User: How does an antibody grip a site made mostly of loops, where exposed backbone and charged side chains mingle with hydrophobic patches? The target is the BRCT domain of Saccharomyces cerevisiae RAP1.

Target: VSGPPLSNMKFYLNRDADAHDSLNDIDQLARLIRANGGEVLDSKPRESKENVFIVSPYNHTNLPTVTPTYIKACCQSNSLLNMENYLV

Starting Fv: VH: EVQLVQSGAEVKKPGESLKISCKGSGYTDTFMQIGWVRQMPGKGLEWMGYIYIGLGLTRYSEKFKVQVTISADKSISTAYLQWSSLKASDTAMYYCARPFSLDEDGRPEAVWGQGTLVTVSS VL: DIVMTQTPLSLSVTPGQPASISCRSSQSFLDSYAIPHLHWYLQKPGQSPQLLIYEASNRFSGVPDRFSGSGSGTDFTLKISRVEAEDVGVYYCMQTLRAPYTFGQGTKVEIK

In silico complex, binder last:
Amino acid sequence: VSGPPLSNMKFYLNRDADAHDSLNDIDQLARLIRANGGEVLDSKPRESKENVFIVSPYNHTNLPTVTPTYIKACCQSNSLLNMENYLV
Amino acid sequence: EVQLVQSGAEVKKPGESLKISCKGSGYTDTFMQIGWVRQMPGKGLEWMGYIYIGLGLTRYSEKFKVQVTISADKSISTAYLQWSSLKASDTAMYYCARPFSLDEDGRPEAVWGQGTLVTVSS
Amino acid sequence: DIVMTQTPLSLSVTPGQPASISCRSSQSFLDSYAIPHLHWYLQKPGQSPQLLIYEASNRFSGVPDRFSGSGSGTDFTLKISRVEAEDVGVYYCMQTLRAPYTFGQGTKVEIK
């Protein structure tokens, strides 16, 4: 209700899954996440935790993963959307 | 070694409810996502959806979204597939699976349960 | 949803002869710039499916080297260089690029 839409959310941006062109997209996503109250993690999470997600168009891990589109959609709508249709 | 053990075969009548289970063991910290797959008699494999057991987050194939409920009890590492009112067309073999995943070392893992045969007939 | 289309749907093979199964996706996997999220499974009669090939071309542990996978983009192929009696069953391709995950229709392989 209060605060930016990604408050209390933590994201790991999976650089290993993307080509060089997507490196610019990753930096833009990181800025978008931080500007909207989210935290960008420096290291890959080792286990599932509430409010911790991998951001990637592809499922390279056993951990919950959402598409970059989820981040953009939440920020565009200024709300934390139901993530089930964005889970990879 | 990671295993998925499913509950036993079921014979039910139309209109009855049912909840079948899939228990994970073998102790990987990354054993998080369990999928459900339907195979109707003589037919191919159909992905129904999955659940992240520890979080309760689900993703359904649209076809199955209103037909079944996927849930979990994380305290016993168990996923469930549930019908509130069975139909004869629900007769099928149901598998739980981690069809493919990579561990932290990049090694492939694939685990399928043994299947639960559900027969719904008058 | 990503639709996976297998051809042929049925294949009758003389023992020792090669077999080839095609899987085509409705969406390209090339946007990944990397690893195709396309896997092949064998379901032997009366058994659960088992993984044969992961990420288009890698053999899973314990899978004989007569099985090989190839392809990229939308077109993927599973080949068996010499079919043996134990290879009988239904072969499925599966995409895990994005949920909802989907299987091909299956290819039944029989010995004639």

Expert: It has to cover those patches while giving any polar group it buries a partner. These structures and outcomes are computed, so real binding may differ. Binder residues carry VH or VL, unprefixed residues are the target's, and numbering runs sequentially along each chain.

User: VL I35 only grazes H60. Would VL I35Q bind less well than the start?

Expert: No, it is predicted to bind better and becomes the baseline. Glutamine makes no lasting target contact, so a polar side chain may simply suit this peripheral spot.

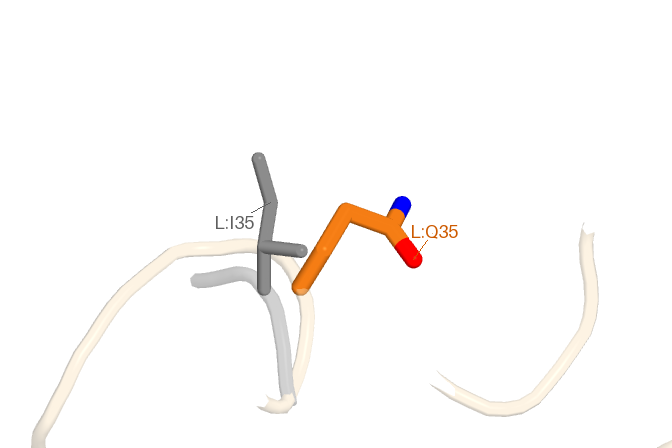
VL I35Q, old side chain gray and new orange, with no target residue (blue in close-ups) near enough to draw. The close-ups each come from a single predicted structure, whose polar contacts are dashed; the text counts only contacts that most of the models share.

User: VH L55 rests against E50 and P64. Would VH L55Q leave binding unaffected?

Expert: No, predicted binding drops. Glutamine keeps only P64, and VH L57 loses F53 and M83, suggesting that nearby hydrophobic packing suffers.

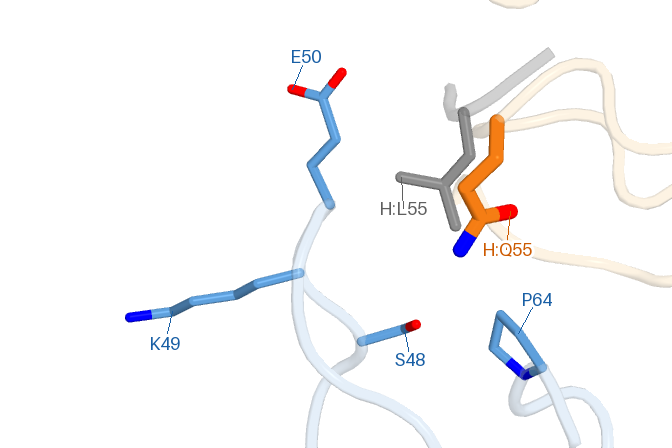
VH L55Q beside target S48, K49, E50 and P64.

User: VH Y52 lies against P64. Does VH Y52F tighten or loosen the modelled complex?

Expert: Neither, so the baseline stays. Phenylalanine covers L63 and P64; the ring apparently matters more than the hydroxyl.

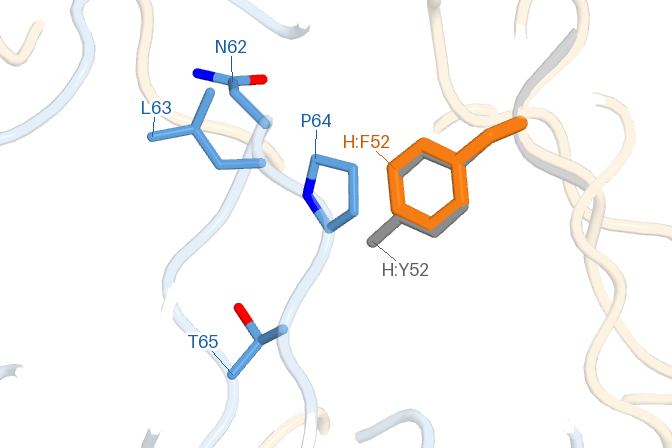
VH Y52F beside target N62, L63 and P64.

User: VL D31's backbone hydrogen-bonds to Y58, VL Y33 touches A17 and bonds with N59 and H60, and VL H37 brushes N59. Do VL D31H, VL Y33K and VL H37Q make the binder stickier?

Expert: Yes, stickier in the prediction, and all three join the baseline. VL H31 lies against Y58, while VL Q37 still brushes N59. VL K33 meets D16, A17 and A19, pairing backbones with A17. Removing an acid and adding a base may suit this aspartate-bearing loop, though no swap is isolated.

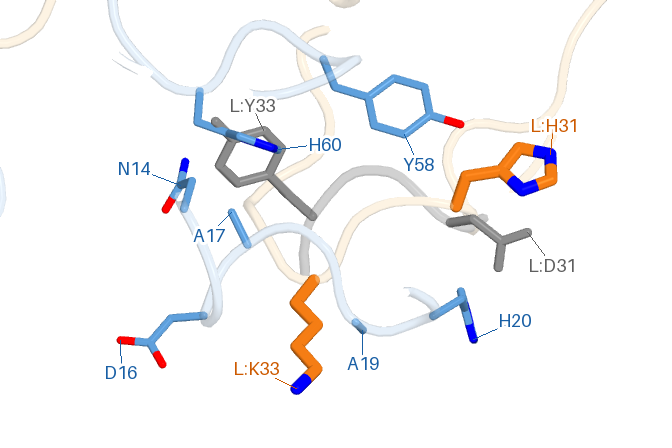
VL Y33K and VL D31H with target D16, A17, A19, Y58 and H60.

User: VH L55 contacts E50 and P64, VH T58 skims E84 and L87, and VL A34 touches H60. Do VH L55Q, VH T58H and VL A34L give RAP1 a stronger partner?

Expert: No, a weaker one is predicted. Glutamine meets F53, histidine hydrogen-bonds to E84, and leucine keeps H60. VH R59 loses its packing against N85 and L87, which may outweigh the gains.

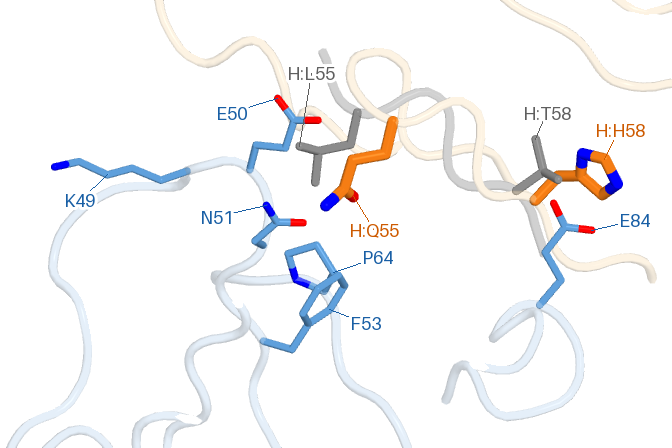
VH L55Q and VH T58H with target E50, F53, P64 and E84.

User: VH Y52 hydrogen-bonds to the N62 and L63 backbones and shares P64 with VH L55. VL Y101 bonds to N59 and the V88 backbone. Would a design with VH Y52F, VH L55Q and VL Y101W bind less well than the baseline?

Expert: Yes, less well in the model. Phenylalanine keeps L63 and P64, and glutamine bonds to S48 and the K49 backbone, but tryptophan hardly reaches N59 or V88. Losing VL Y101's hydrogen bonds is a plausible cost.

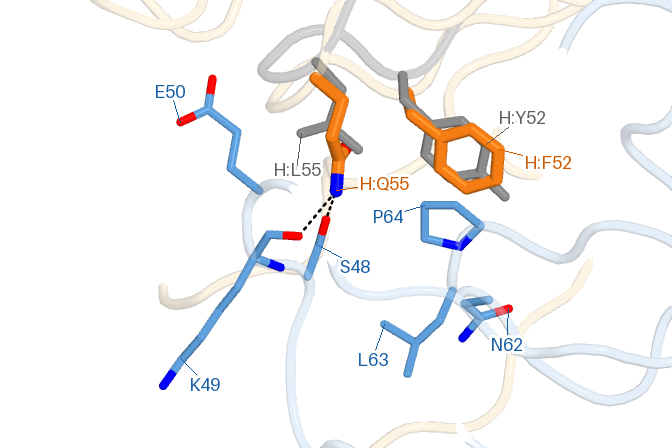
VH Y52F and VH L55Q with target S48, K49, L63 and P64.

User: VH P99 has no lasting target contact, unlike that pair on P64. Would VH Y52F, VH L55Q and VH P99Y leave binding unaffected?

Expert: Yes, predicted binding is essentially unaffected, and the baseline stands. The new tyrosine finds no partner. Glutamine's bonds to S48 and K49 may offset contacts given up by the old pair.

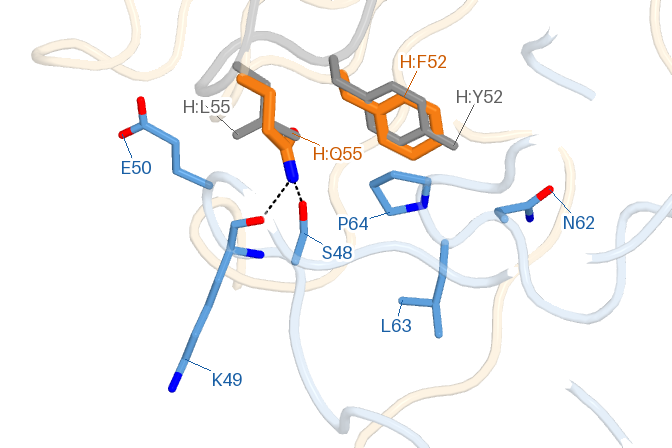
VH Y52F and VH L55Q near target S48, K49, N62 and P64.

User: VL Q37 just brushes N59. Does VL Q37Y tighten or loosen the modelled complex?

Expert: It loosens it greatly. Tyrosine presses against H60 and bonds to its backbone, but VH L55 loses E50 and VH R59 loses packing against N85 and L87. The bulky ring probably shifts the binder, costing contacts elsewhere.

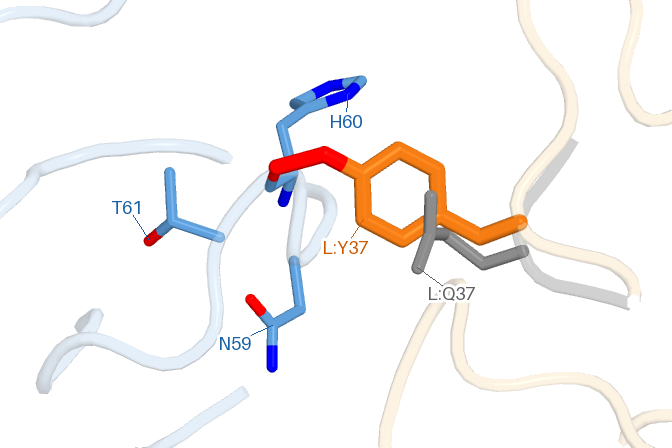
VL Q37Y beside target N59, H60 and T61.

User: VH F31 touches S48 and K49, VL K33 meets D16, A17 and A19, and VL A34 touches H60. Do VH F31Y, VL K33E and VL A34G make the binder stickier?

Expert: No, it is expected to be less sticky. Tyrosine bonds to the backbone from S48 to E50, but glutamate loses the A17 backbone pairing and glycine lets go of H60. Placing an acid beside D16 may also hurt.

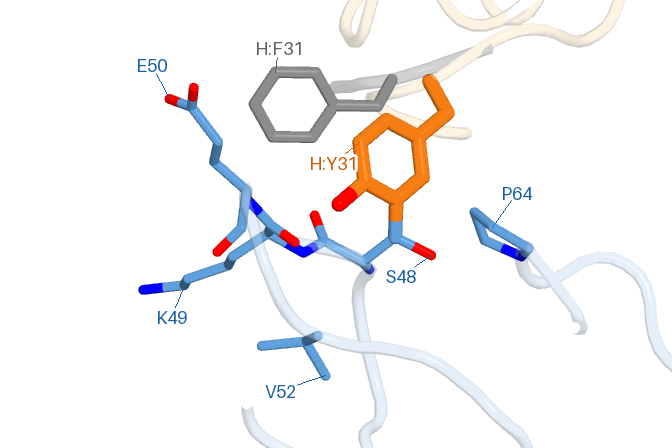
VH F31Y beside target S48, K49, E50 and P64.

User: VH Y52 spans N62 to P64, VL H31 rests on Y58, and VL Y101 bridges N59 and V88. Do VH Y52F, VL H31E and VL Y101Q make a stronger partner?

Expert: No, a far weaker one is predicted. Phenylalanine retains L63 and P64, and glutamate hydrogen-bonds to Y58, but glutamine holds nothing and VL T96 loses its backbone bond to N59. Unravelling the network around N59 may explain the drop.

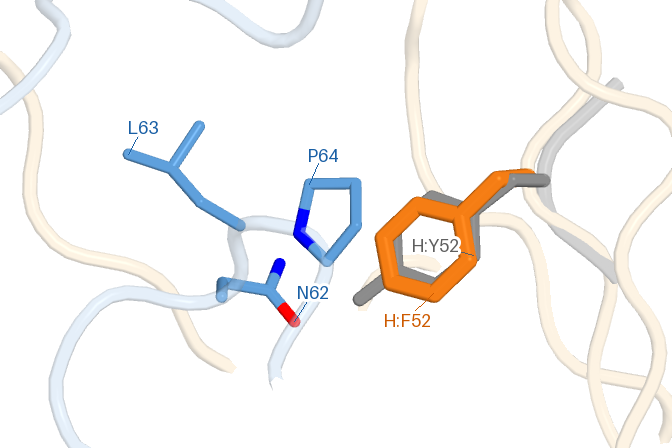
VH Y52F with target N62, L63 and P64.

User: VH F100 grazes N62, while VH Y52 and VH L55 still share P64. Would a design with VH Y52F, VH L55Q and VH F100D bind less well than the baseline?

Expert: No, it is predicted to bind better, and all three carry forward. Phenylalanine covers L63 and P64, glutamine bonds to S48, and aspartate has no lasting contact. VH P99 gains N62, VH E104 gains R46, and VL A34 pairs backbones with A17. The first two swaps bring no gain in earlier combinations, hinting that aspartate helps the loop settle, though it is never tried alone.

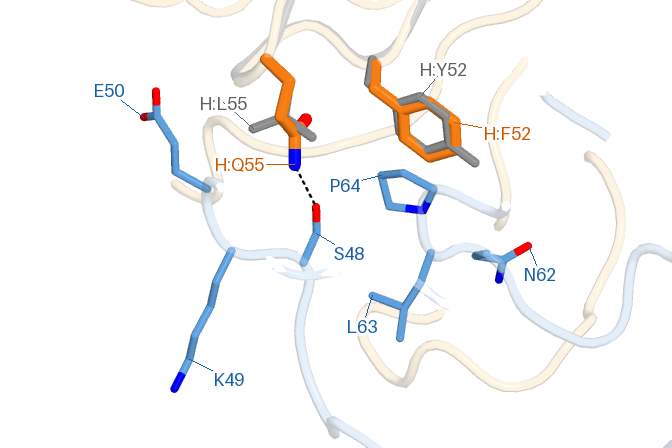
VH Y52F and VH L55Q beside target S48, E50, L63 and P64.

User: VH F52 covers L63 and P64, VH E104 touches R46 and L63, and VL A34 meets A17 and H60. Would VH F52Y, VH E104D and VL A34W leave binding unaffected?

Expert: Yes, essentially unaffected in the model, so none is kept. Tyrosine packs as phenylalanine does, and aspartate forms a salt bridge with K44. Tryptophan covers Y58 and H60 but gives up A17, so gains and losses may cancel.

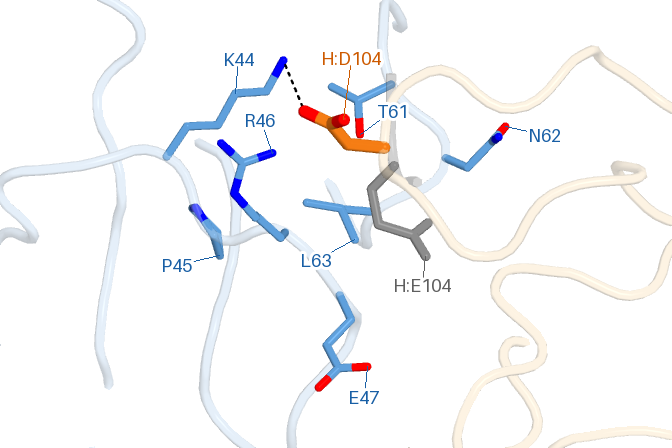
VH E104D with target K44, R46, N62 and L63.

User: VH F52 sits on L63 and P64, VH Q55 bonds to S48, and VH R107 skims N62. Do VH F52W, VH Q55L and VH R107K tighten or loosen the modelled complex?

Expert: They loosen it. Tryptophan spans N62 to P64, leucine trades S48 for P64, and lysine holds nothing. VH P99 loses N62 and VH E104 loses R46, perhaps because the swaps together displace their loop.

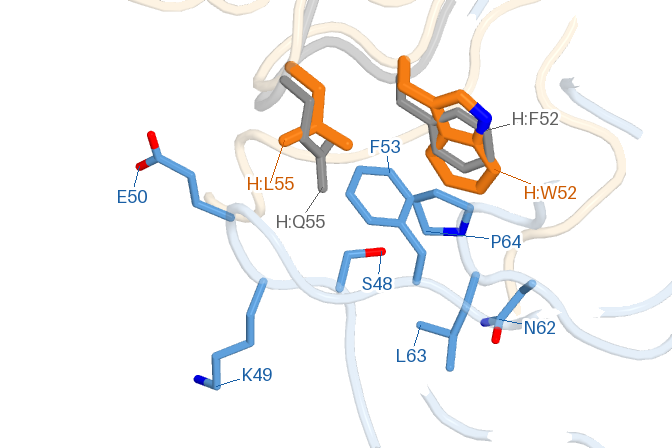
VH F52W and VH Q55L with target S48, N62, L63 and P64.

User: VH Q55 bonds to S48, VH E104 touches R46 and L63, and VL S32 grazes D18 and A19. Do VH Q55L, VH E104D and VL S32D make the binder stickier?

Expert: No, about equally sticky by prediction. Leucine meets P64, VH D104 forms salt bridges with K44 and R46, and VL D32 bonds to H60. VL K33 and VL A34 lose contacts with A17, possibly cancelling the benefit.

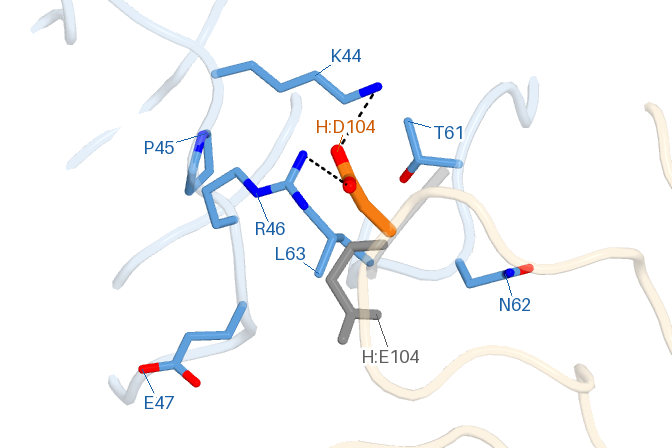
VH E104D beside target K44, R46, E47 and L63.

User: Which design is best overall?

Expert: The one carrying VH Y52F, VH L55Q, VH F100D, VL D31H, VL Y33K, VL I35Q and VL H37Q. It is predicted to bind far better than the start, with a confidently modelled interface.

Final Fv: VH: EVQLVQSGAEVKKPGESLKISCKGSGYTDTFMQIGWVRQMPGKGLEWMGYIFIGQGLTRYSEKFKVQVTISADKSISTAYLQWSSLKASDTAMYYCARPDSLDEDGRPEAVWGQGTLVTVSS VL: DIVMTQTPLSLSVTPGQPASISCRSSQSFLHSKAQPQLHWYLQKPGQSPQLLIYEASNRFSGVPDRFSGSGSGTDFTLKISRVEAEDVGVYYCMQTLRAPYTFGQGTKVEIK

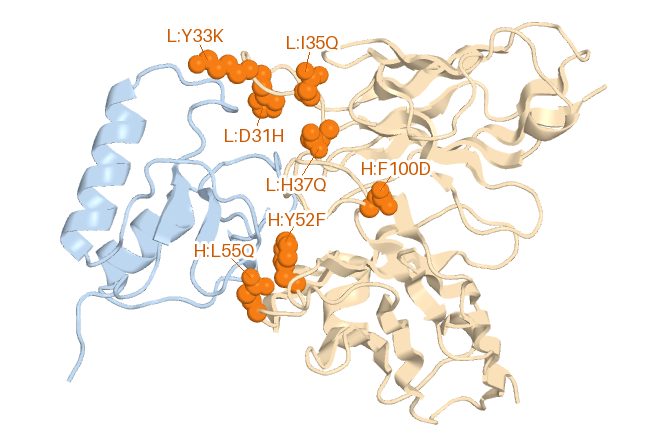
The final complex, target pale blue and binder pale orange, with changed side chains as orange spheres.

User: What does this target want from a binder?

Expert: The predictions favor hydrophobic packing framed by hydrogen bonds. A phenylalanine or tyrosine at VH 52 covers L63 and P64, VH L57 covers F53 and M83, and VL H31 and VL L97 meet Y58. VH Y50 and VH R59 bond to the target's C-terminal backbone, while VL Y101 links N59 to V88. VL K33 and VL A34 hold A17.

They also favor polar side chains at VL 35 and, less certainly, VH 100, though neither makes steady contact. Glutamine at VH 55 depends on context and hurts alone. They argue against tyrosine at VL 37 and, from combined swaps only, against replacing VL Y101 or putting an acid at VL 33. New hydrogen bonds and salt bridges seem to offer little when they cost existing contacts.